# Reading the interface between a minibinder and a GPW/gp25 protein

The starting design is a 77-residue minibinder that rests its first and third helices against a GPW/gp25 family protein from Hyphomicrobiales. All structures and changes in binding described here are computational predictions, not laboratory observations.

Target sequence, possibly one domain of the full protein: MADSTGFSALSPAEMREDFAHVQQSVRIILTTRIGTRVMRRDFGSAIPDLIDRRMTQANVLLLYAAAADALQRWEPRFSLRKASIEAMSVQGQIELRLEGIYYPRGHRGDWSVTQSRDVTVTFGVQGGRA

Starting binder: PPPDSSEIIFEQAMEILREIIREHPSDKQDEYRERADDIFERFRRVKRSDESAEDKDKEYRELIREIIEVAFEVEGQ

The predicted pose of the binder on its target:
Amino acid sequence: MADSTGFSALSPAEMREDFAHVQQSVRIILTTRIGTRVMRRDFGSAIPDLIDRRMTQANVLLLYAAAADALQRWEPRFSLRKASIEAMSVQGQIELRLEGIYYPRGHRGDWSVTQSRDVTVTFGVQGGRA
Amino acid sequence: PPPDSSEIIFEQAMEILREIIREHPSDKQDEYRERADDIFERFRRVKRSDESAEDKDKEYRELIREIIEVAFEVEGQ
Repeated sequence: MADSTGFSALSPAEMREDFAHVQQSVRIILTTRIGTRVMRRDFGSAIPDLIDRRMTQANVLLLYAAAADALQRWEPRFSLRKASIEAMSVQGQIELRLEGIYYPRGHRGDWSVTQSRDVTVTFGVQGGRA
Repeated sequence: PPPDSSEIIFEQAMEILREIIREHPSDKQDEYRERADDIFERFRRVKRSDESAEDKDKEYRELIREIIEVAFEVEGQ
């Protein structure tokens, strides 16, 4: 607890590898529609229900709040600080950029090691374009 | 204890709301500014309260929903 700062720090390479798992977790959480998992019906996010709406500033806020709520509940290693919509791709895909703080041991309640990280999650047209 | 994501996200949401209000001039613009100020005052009251972190988080999320409602109203929703 008080000696968490004396814990072995992860090397830069180890932190990058561990963060890849957090990235995948973030993607799964945000792309899973709430109600999809039978044994965990609250898992996921509201984003799949929102992503087809016109991206006004108000809709960006709504999508942003949905991301923050889902990540706070389901991924303790990533503390969201800001969300933004990147420019849409030519194919109509929407990229959500998530700026946050990575806590490698957040799932254990240890907040002593931190790194600023970004995650990009792509929504829309997946599997539906054909 | 971890940073409170809802507290930080509230501050960003409030910034965005004030920008939306500024960019949509109307005869109701002062009314919308007053509603934003009221939401911010209630946020400060929650922050000062003796409630648990979990209960504060619930209240922050409610205030964020109110920000979103005002934002849609300003944009004409």

The binder's Ile9, Ile16, Ile68 and Phe72 cover a largely hydrophobic helical surface that includes the target's Ala58, Leu61, Leu62, Tyr64 and Ala68. The binder's Arg61 forms a salt bridge with target Asp69, and its Glu75 hydrogen-bonds to target Thr56 and the backbone of Gln57 and Ala58. Near the binder's N-terminus, Pro2 and Pro3 lie against target Trp111 and Tyr103.

Each candidate makes substitutions in the parent sequence, the best binder so far, and is compared with it.

## Candidate 1: Ile20Val

Ile20Val is expected to enhance affinity. Valine, one carbon smaller, keeps this first-helix position in contact with target Gln57. The new contacts appear far away: binder Pro2 reaches target Tyr103, Pro3 meets Arg81, and Ser5 hydrogen-bonds to the backbone of Leu80. The smaller side chain may let the helix settle differently. This becomes the parent sequence.

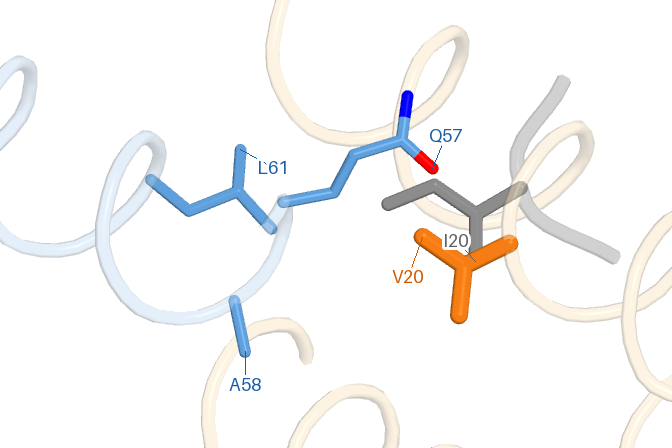
Ile20Val beside target Gln57, Ala58 and Leu61, with the old side chain in gray, the new one in orange and target residues in blue. Throughout, dashed lines are the polar contacts of just the one model drawn; only those that persist from model to model count as bonds in the text.

## Candidate 2: Pro1Lys + Asp57Arg + Glu75Phe

With Pro1Lys + Asp57Arg + Glu75Phe, the binder is far less likely to bind, by the model, which cannot place it reliably. In the parent, Pro1 only grazes target Trp111, Asp57 hydrogen-bonds to target Gln72, and Glu75 bonds to the target's 56–58 stretch. Phenylalanine cannot make those side-chain hydrogen bonds, a plausible cost, but any of the three changes could contribute.

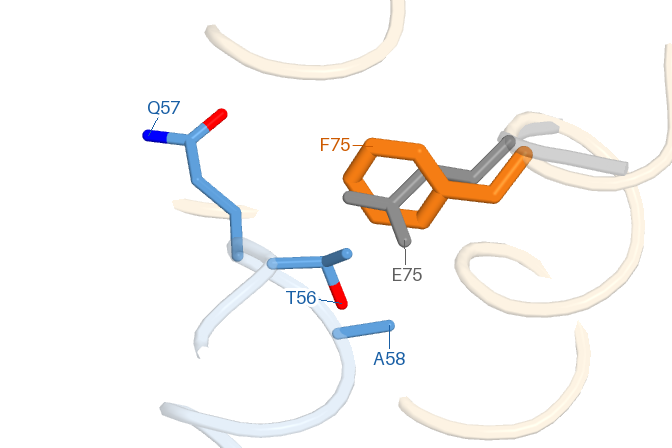
Glu75Phe near target Thr56, Gln57 and Ala58, with the variant laid onto the parent's pose.

## Candidate 3: Ala13Gly + Glu75Pro

Predicted affinity is far lower for Ala13Gly + Glu75Pro, and no dependable pose emerges. Binder Ala13 has little contact with target Leu61 to lose, whereas proline removes the carboxylate at binder position 75. Glycine and proline also tend to destabilize helices, so the binder's own structure may suffer.

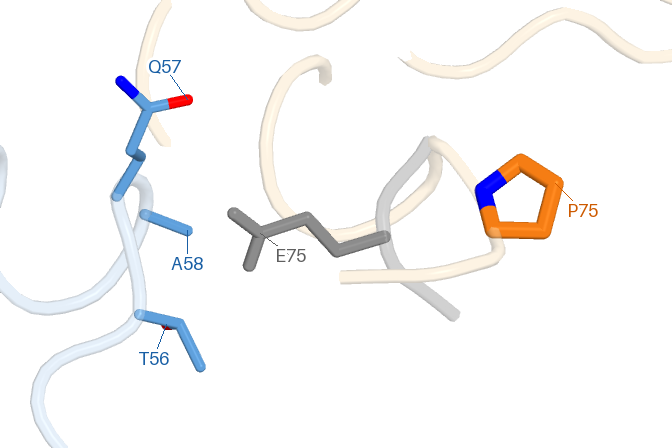
Glu75Pro, superimposed on the parent's pose, beside target Thr56, Gln57 and Ala58.

## Candidate 4: Pro2Arg

Pro2Arg is expected to reduce affinity. The loop proline sits against the target's aromatic Tyr103 and Trp111. Arginine keeps Trp111, reaches target Pro76 and Ser79, and hydrogen-bonds to the backbone of Phe78, but it leaves Tyr103. Binder Pro3 also loses target Arg81. The new contacts apparently do not make up for a compact, rigid ring.

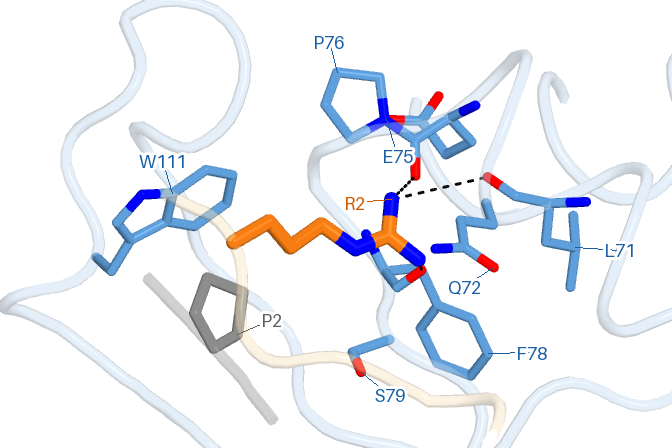
Pro2Arg among target Leu71, Gln72, Glu75, Pro76, Phe78, Ser79 and Trp111.

## Candidate 5: Pro2Trp

Pro2Trp leaves the binder less likely to bind, by the model. Tryptophan touches only Trp111 of the target's aromatic pair. Binder Pro3 shifts from target Arg81 to Tyr103, and Ser5 loses its bond to the target's Leu80 backbone. As with arginine, replacing the proline seems to unsettle the neighboring residues.

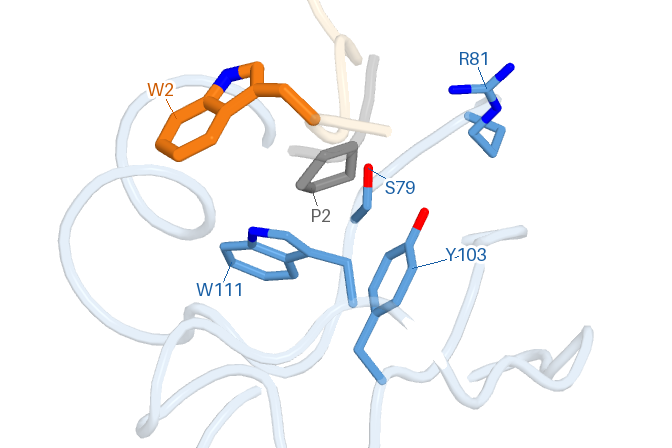
Pro2Trp with target Ser79, Arg81, Tyr103 and Trp111.

## Candidate 6: Pro3Val + Ser6Asn + Ala13Asn

Predicted affinity is much higher with Pro3Val + Ser6Asn + Ala13Asn. Binder position 3 trades contact with target Arg81 for a backbone hydrogen bond to Ser79, perhaps because valine has the backbone NH that proline lacks. In the first helix, Asn6 rests on target Ala68, where serine only brushed Gln72. Asn13 turns a marginal contact with target Leu61 into a fuller one and bonds to its backbone.

Binder Ser5 also gains target Ala68 and Gln72, while Ile9 picks up Tyr64 as Gln12 releases it. No single substitution can be credited, and all three carry forward.

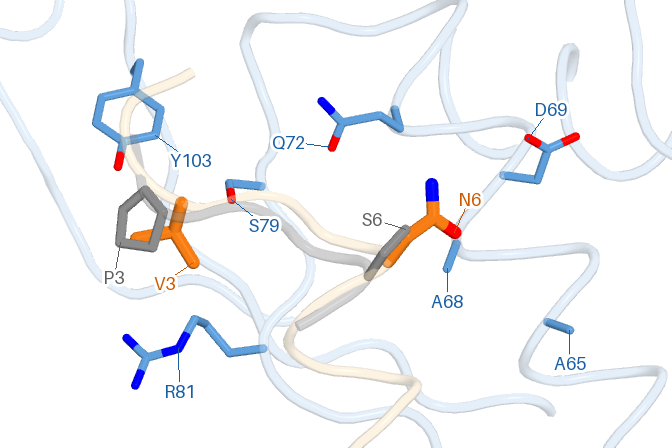
Pro3Val and Ser6Asn near target Ala65, Ala68, Asp69, Gln72, Ser79, Arg81 and Tyr103.

## Candidate 7: Asp4Asn + Phe72Tyr

Asp4Asn + Phe72Tyr makes the binder more likely to bind, by the model. Loop position 4 sheds its charge and stays against target Gln72. In the third helix, tyrosine keeps target Ala58, gives up Leu62 and now hydrogen-bonds to Asn59, a polar neighbor suited to its hydroxyl. Binder Val3 also settles against target Ser79 and Ile101 and adds a backbone bond to Tyr103. Either substitution could be responsible, and both join the parent sequence.

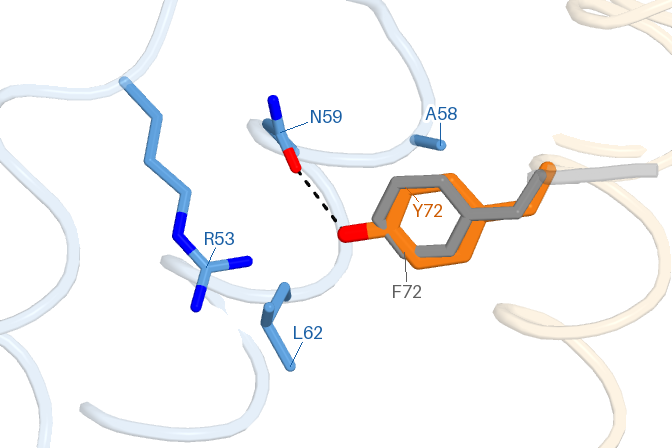
Phe72Tyr beside target Arg53, Ala58, Asn59 and Leu62.

## Candidate 8: Ile68Val

Ile68Val leaves predicted affinity essentially unchanged. Like isoleucine, valine at this third-helix position covers target Leu61 and Leu62, and binder Ile64 now meets target Ala65. Either branched aliphatic side chain appears adequate. The parent keeps isoleucine.

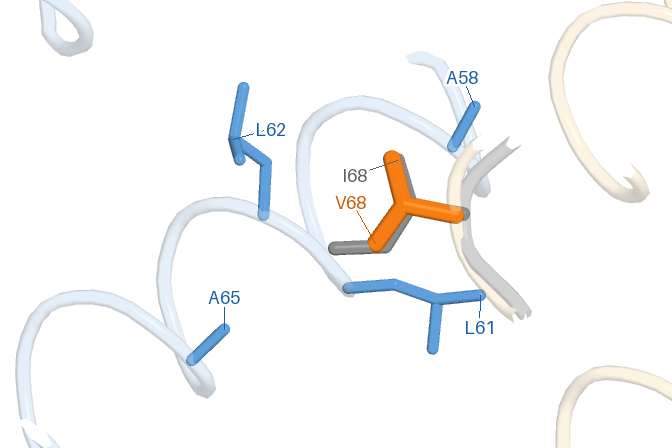
Ile68Val facing target Ala58, Leu61, Leu62 and Ala65.

## Candidate 9: Ile68Phe

For Ile68Phe, predicted affinity is lower. The ring keeps target Leu62 but exchanges Leu61 for Ala58. Farther off, binder Val3 loses target Ser79 and Ile101, and binder Asp57 comes close to the like-charged target Asp69. Since valine is tolerated, the likely problem is bulk that shifts the binder's seating.

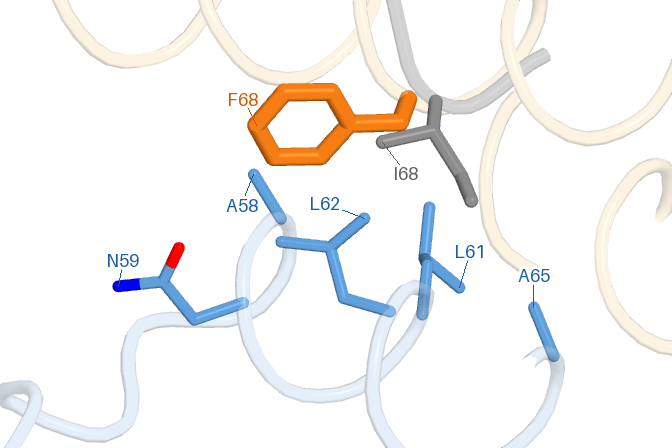
Ile68Phe with target Ala58, Asn59, Leu61, Leu62 and Ala65.

## Candidate 10: Ile64Val + Glu75Gln

The binder carrying Ile64Val + Glu75Gln is about as likely to bind as its parent, by the model. Val64 makes fuller contact with target Ala65, though binder Ile9 loses target Leu80. Gln75 still bonds to the target's Ala58 backbone, and bonds to the side chain of Gln57 in place of its backbone. Hydrogen bonding may therefore matter more here than charge. Neither substitution is kept.

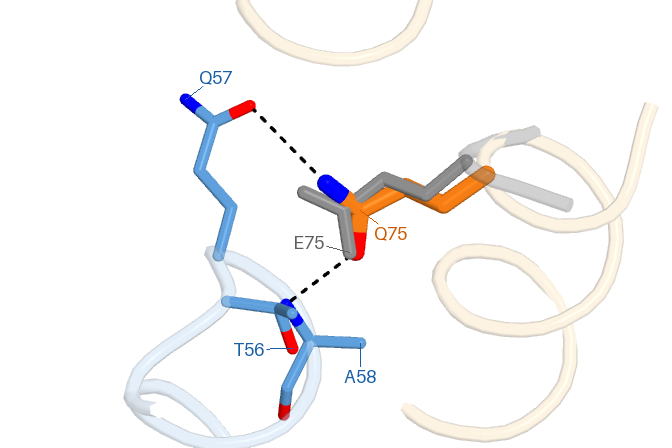
Glu75Gln next to target Thr56, Gln57 and Ala58.

## Candidate 11: Pro2Leu + Ile9Leu

Pro2Leu + Ile9Leu is expected to reduce affinity sharply. Leu2 finds no lasting partner in place of target Tyr103 and Trp111. Binder Ile9 nestles among target Tyr64, Ala68 and Leu80, while leucine only skims that area, and binder Ser5 loses target Ala68 and Gln72. Leucine's different branching may fit poorly, but other replacements of Pro2 are unfavorable on their own, so the blame cannot be divided.

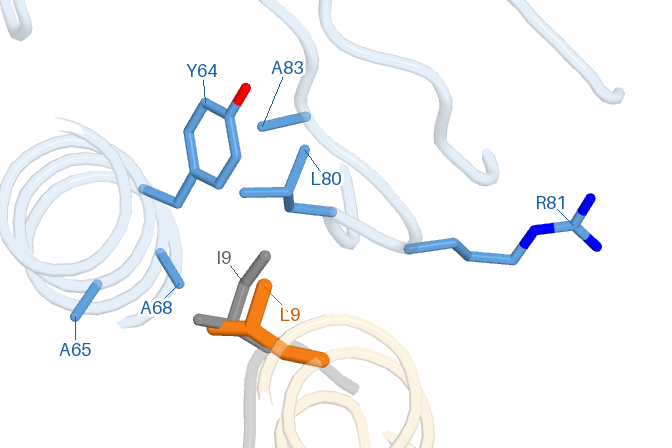
Ile9Leu among target Tyr64, Ala65, Ala68, Leu80, Arg81 and Ala83.

## Candidate 12: Asn6Asp

Asn6Asp lowers predicted affinity. In the parent, Asn6 lies against target Ala68 and hydrogen-bonds to the backbone of Asp69. Aspartate loses both contacts and puts a negative charge near that acidic residue. With the shape almost unchanged, repulsion and the missing amide donor are the likely causes.

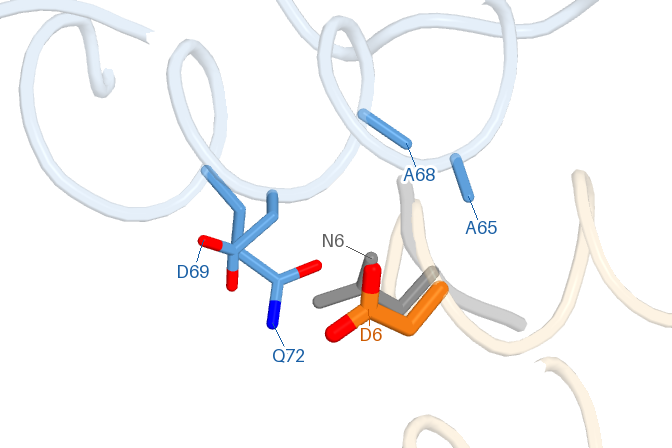
Asn6Asp near target Ala65, Ala68, Asp69 and Gln72.

## Candidate 13: Asn4Gln

With Asn4Gln, the binder is less likely to bind, by the model. The longer side chain makes only glancing contact with target Gln72, and neighboring binder Val3 loses target Ser79 and Ile101. Both aspartate and asparagine hold the Gln72 contact, suggesting that a short side chain suits this loop.

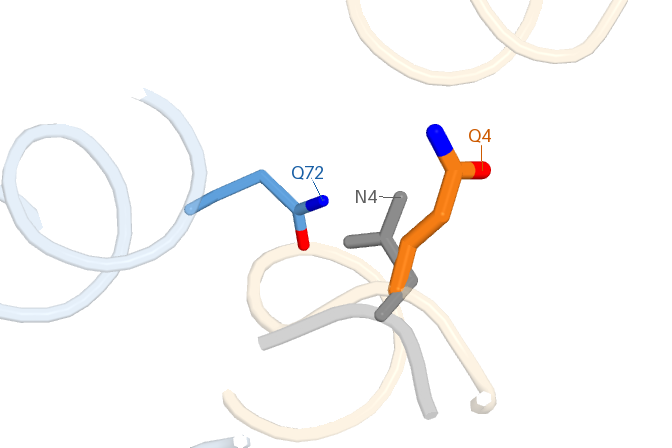
Asn4Gln beside target Gln72.

## Candidate 14: Ile9Trp

Predicted affinity is far lower for Ile9Trp. Tryptophan keeps target Tyr64, adds Leu61 and Ala65, and bonds to the Leu61 backbone, but it abandons Ala68 and Leu80. Binder Asn6 and Ile8 lose those same two target residues, respectively. Despite new hydrogen bonds elsewhere, the ring seems a poor match for the space isoleucine fills between the target's helix and strand.

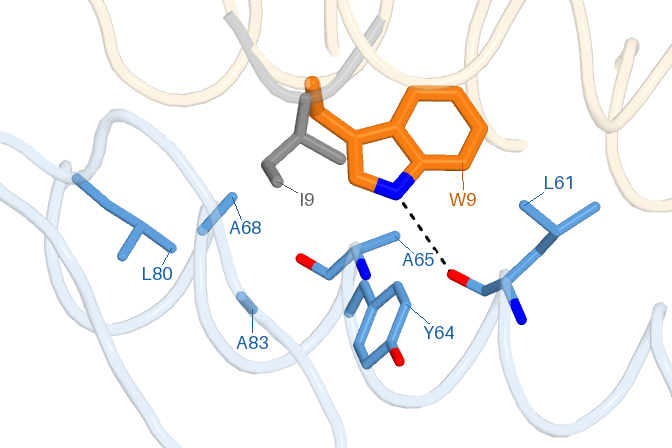
Ile9Trp with target Leu61, Tyr64, Ala65, Ala68, Leu80 and Ala83.

## Candidate 15: Pro1Tyr + Val3Tyr + Ile16Val

Pro1Tyr + Val3Tyr + Ile16Val is expected to reduce affinity. Tyr1, like proline, hardly reaches target Trp111. Tyr3 keeps the backbone bond to target Ser79 but loses the one to Tyr103, and lies against Arg81 instead of Ser79 and Ile101. In the first helix, Val16 retains target Leu61 but loses Tyr64. The changes at 3 and 16 are both plausible causes.

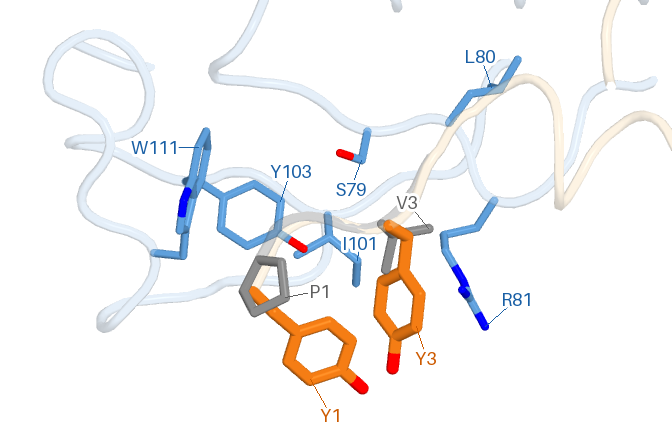
Val3Tyr and Pro1Tyr near target Ser79, Leu80, Arg81, Ile101, Tyr103 and Trp111.

## Candidate 16: Glu75Asp

Glu75Asp brings no appreciable change in predicted affinity. The shorter acid loses target Gln57 but preserves the hydrogen bond to the Ala58 backbone. Glutamate, glutamine and aspartate all make that bond, so it may be the one that matters. The parent sequence stays as it is.

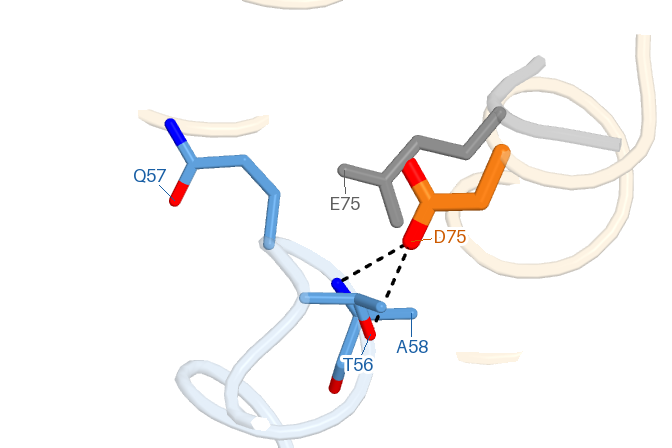
Glu75Asp beside target Thr56, Gln57 and Ala58.

## The final design

The best design is candidate 7, carrying Pro3Val + Asp4Asn + Ser6Asn + Ala13Asn + Ile20Val + Phe72Tyr. Its predicted affinity is far higher than the starting binder's, and its interface is modelled with confidence.

Final binder: PPVNSNEIIFEQNMEILREVIREHPSDKQDEYRERADDIFERFRRVKRSDESAEDKDKEYRELIREIIEVAYEVEGQ

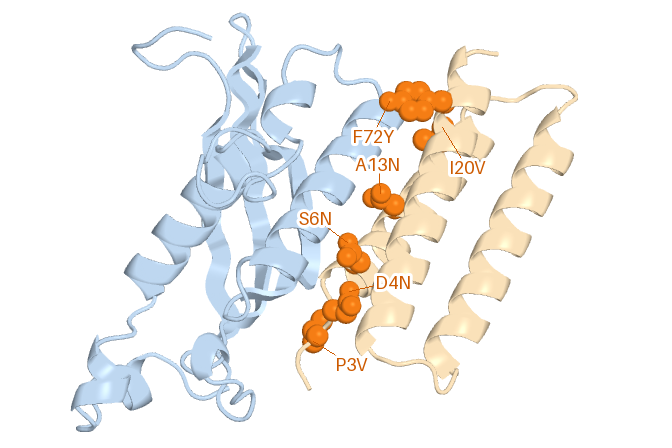
The final complex, with the target in pale blue, the binder in pale orange and side chains that differ from the start as orange spheres.

## What this target wants

The predictions favor branched aliphatic side chains over the target's hydrophobic surface. Binder Ile9 spans target Tyr64, Ala68 and Leu80, Ile16 covers Leu61 and Tyr64, and isoleucine or valine at binder position 68 covers Leu61 and Leu62. Valine is preferred to isoleucine at binder position 20.

At the binder's N-terminus, they favor Pro2 against the target's aromatic pair, Val3 with its backbone bonded to target Ser79 and Tyr103, and a short residue such as Asn4 beside target Gln72.

Polar contacts complete the interface: binder Asn6 and Asn13 bond to the target backbone, Tyr72 bonds to target Asn59, and Arg61 pairs with target Asp69. Binder position 75 accepts glutamate, glutamine or aspartate, each reaching the target's Ala58 backbone. Val3, Asn4, Asn6, Asn13 and Tyr72 arrive in groups, so their individual contributions to the gains remain uncertain.

The predictions argue against replacing binder Pro2, lengthening Asn4, placing an acid at position 6, or putting large aromatics at 9 or 68. More tentatively, they discourage phenylalanine or proline at 75.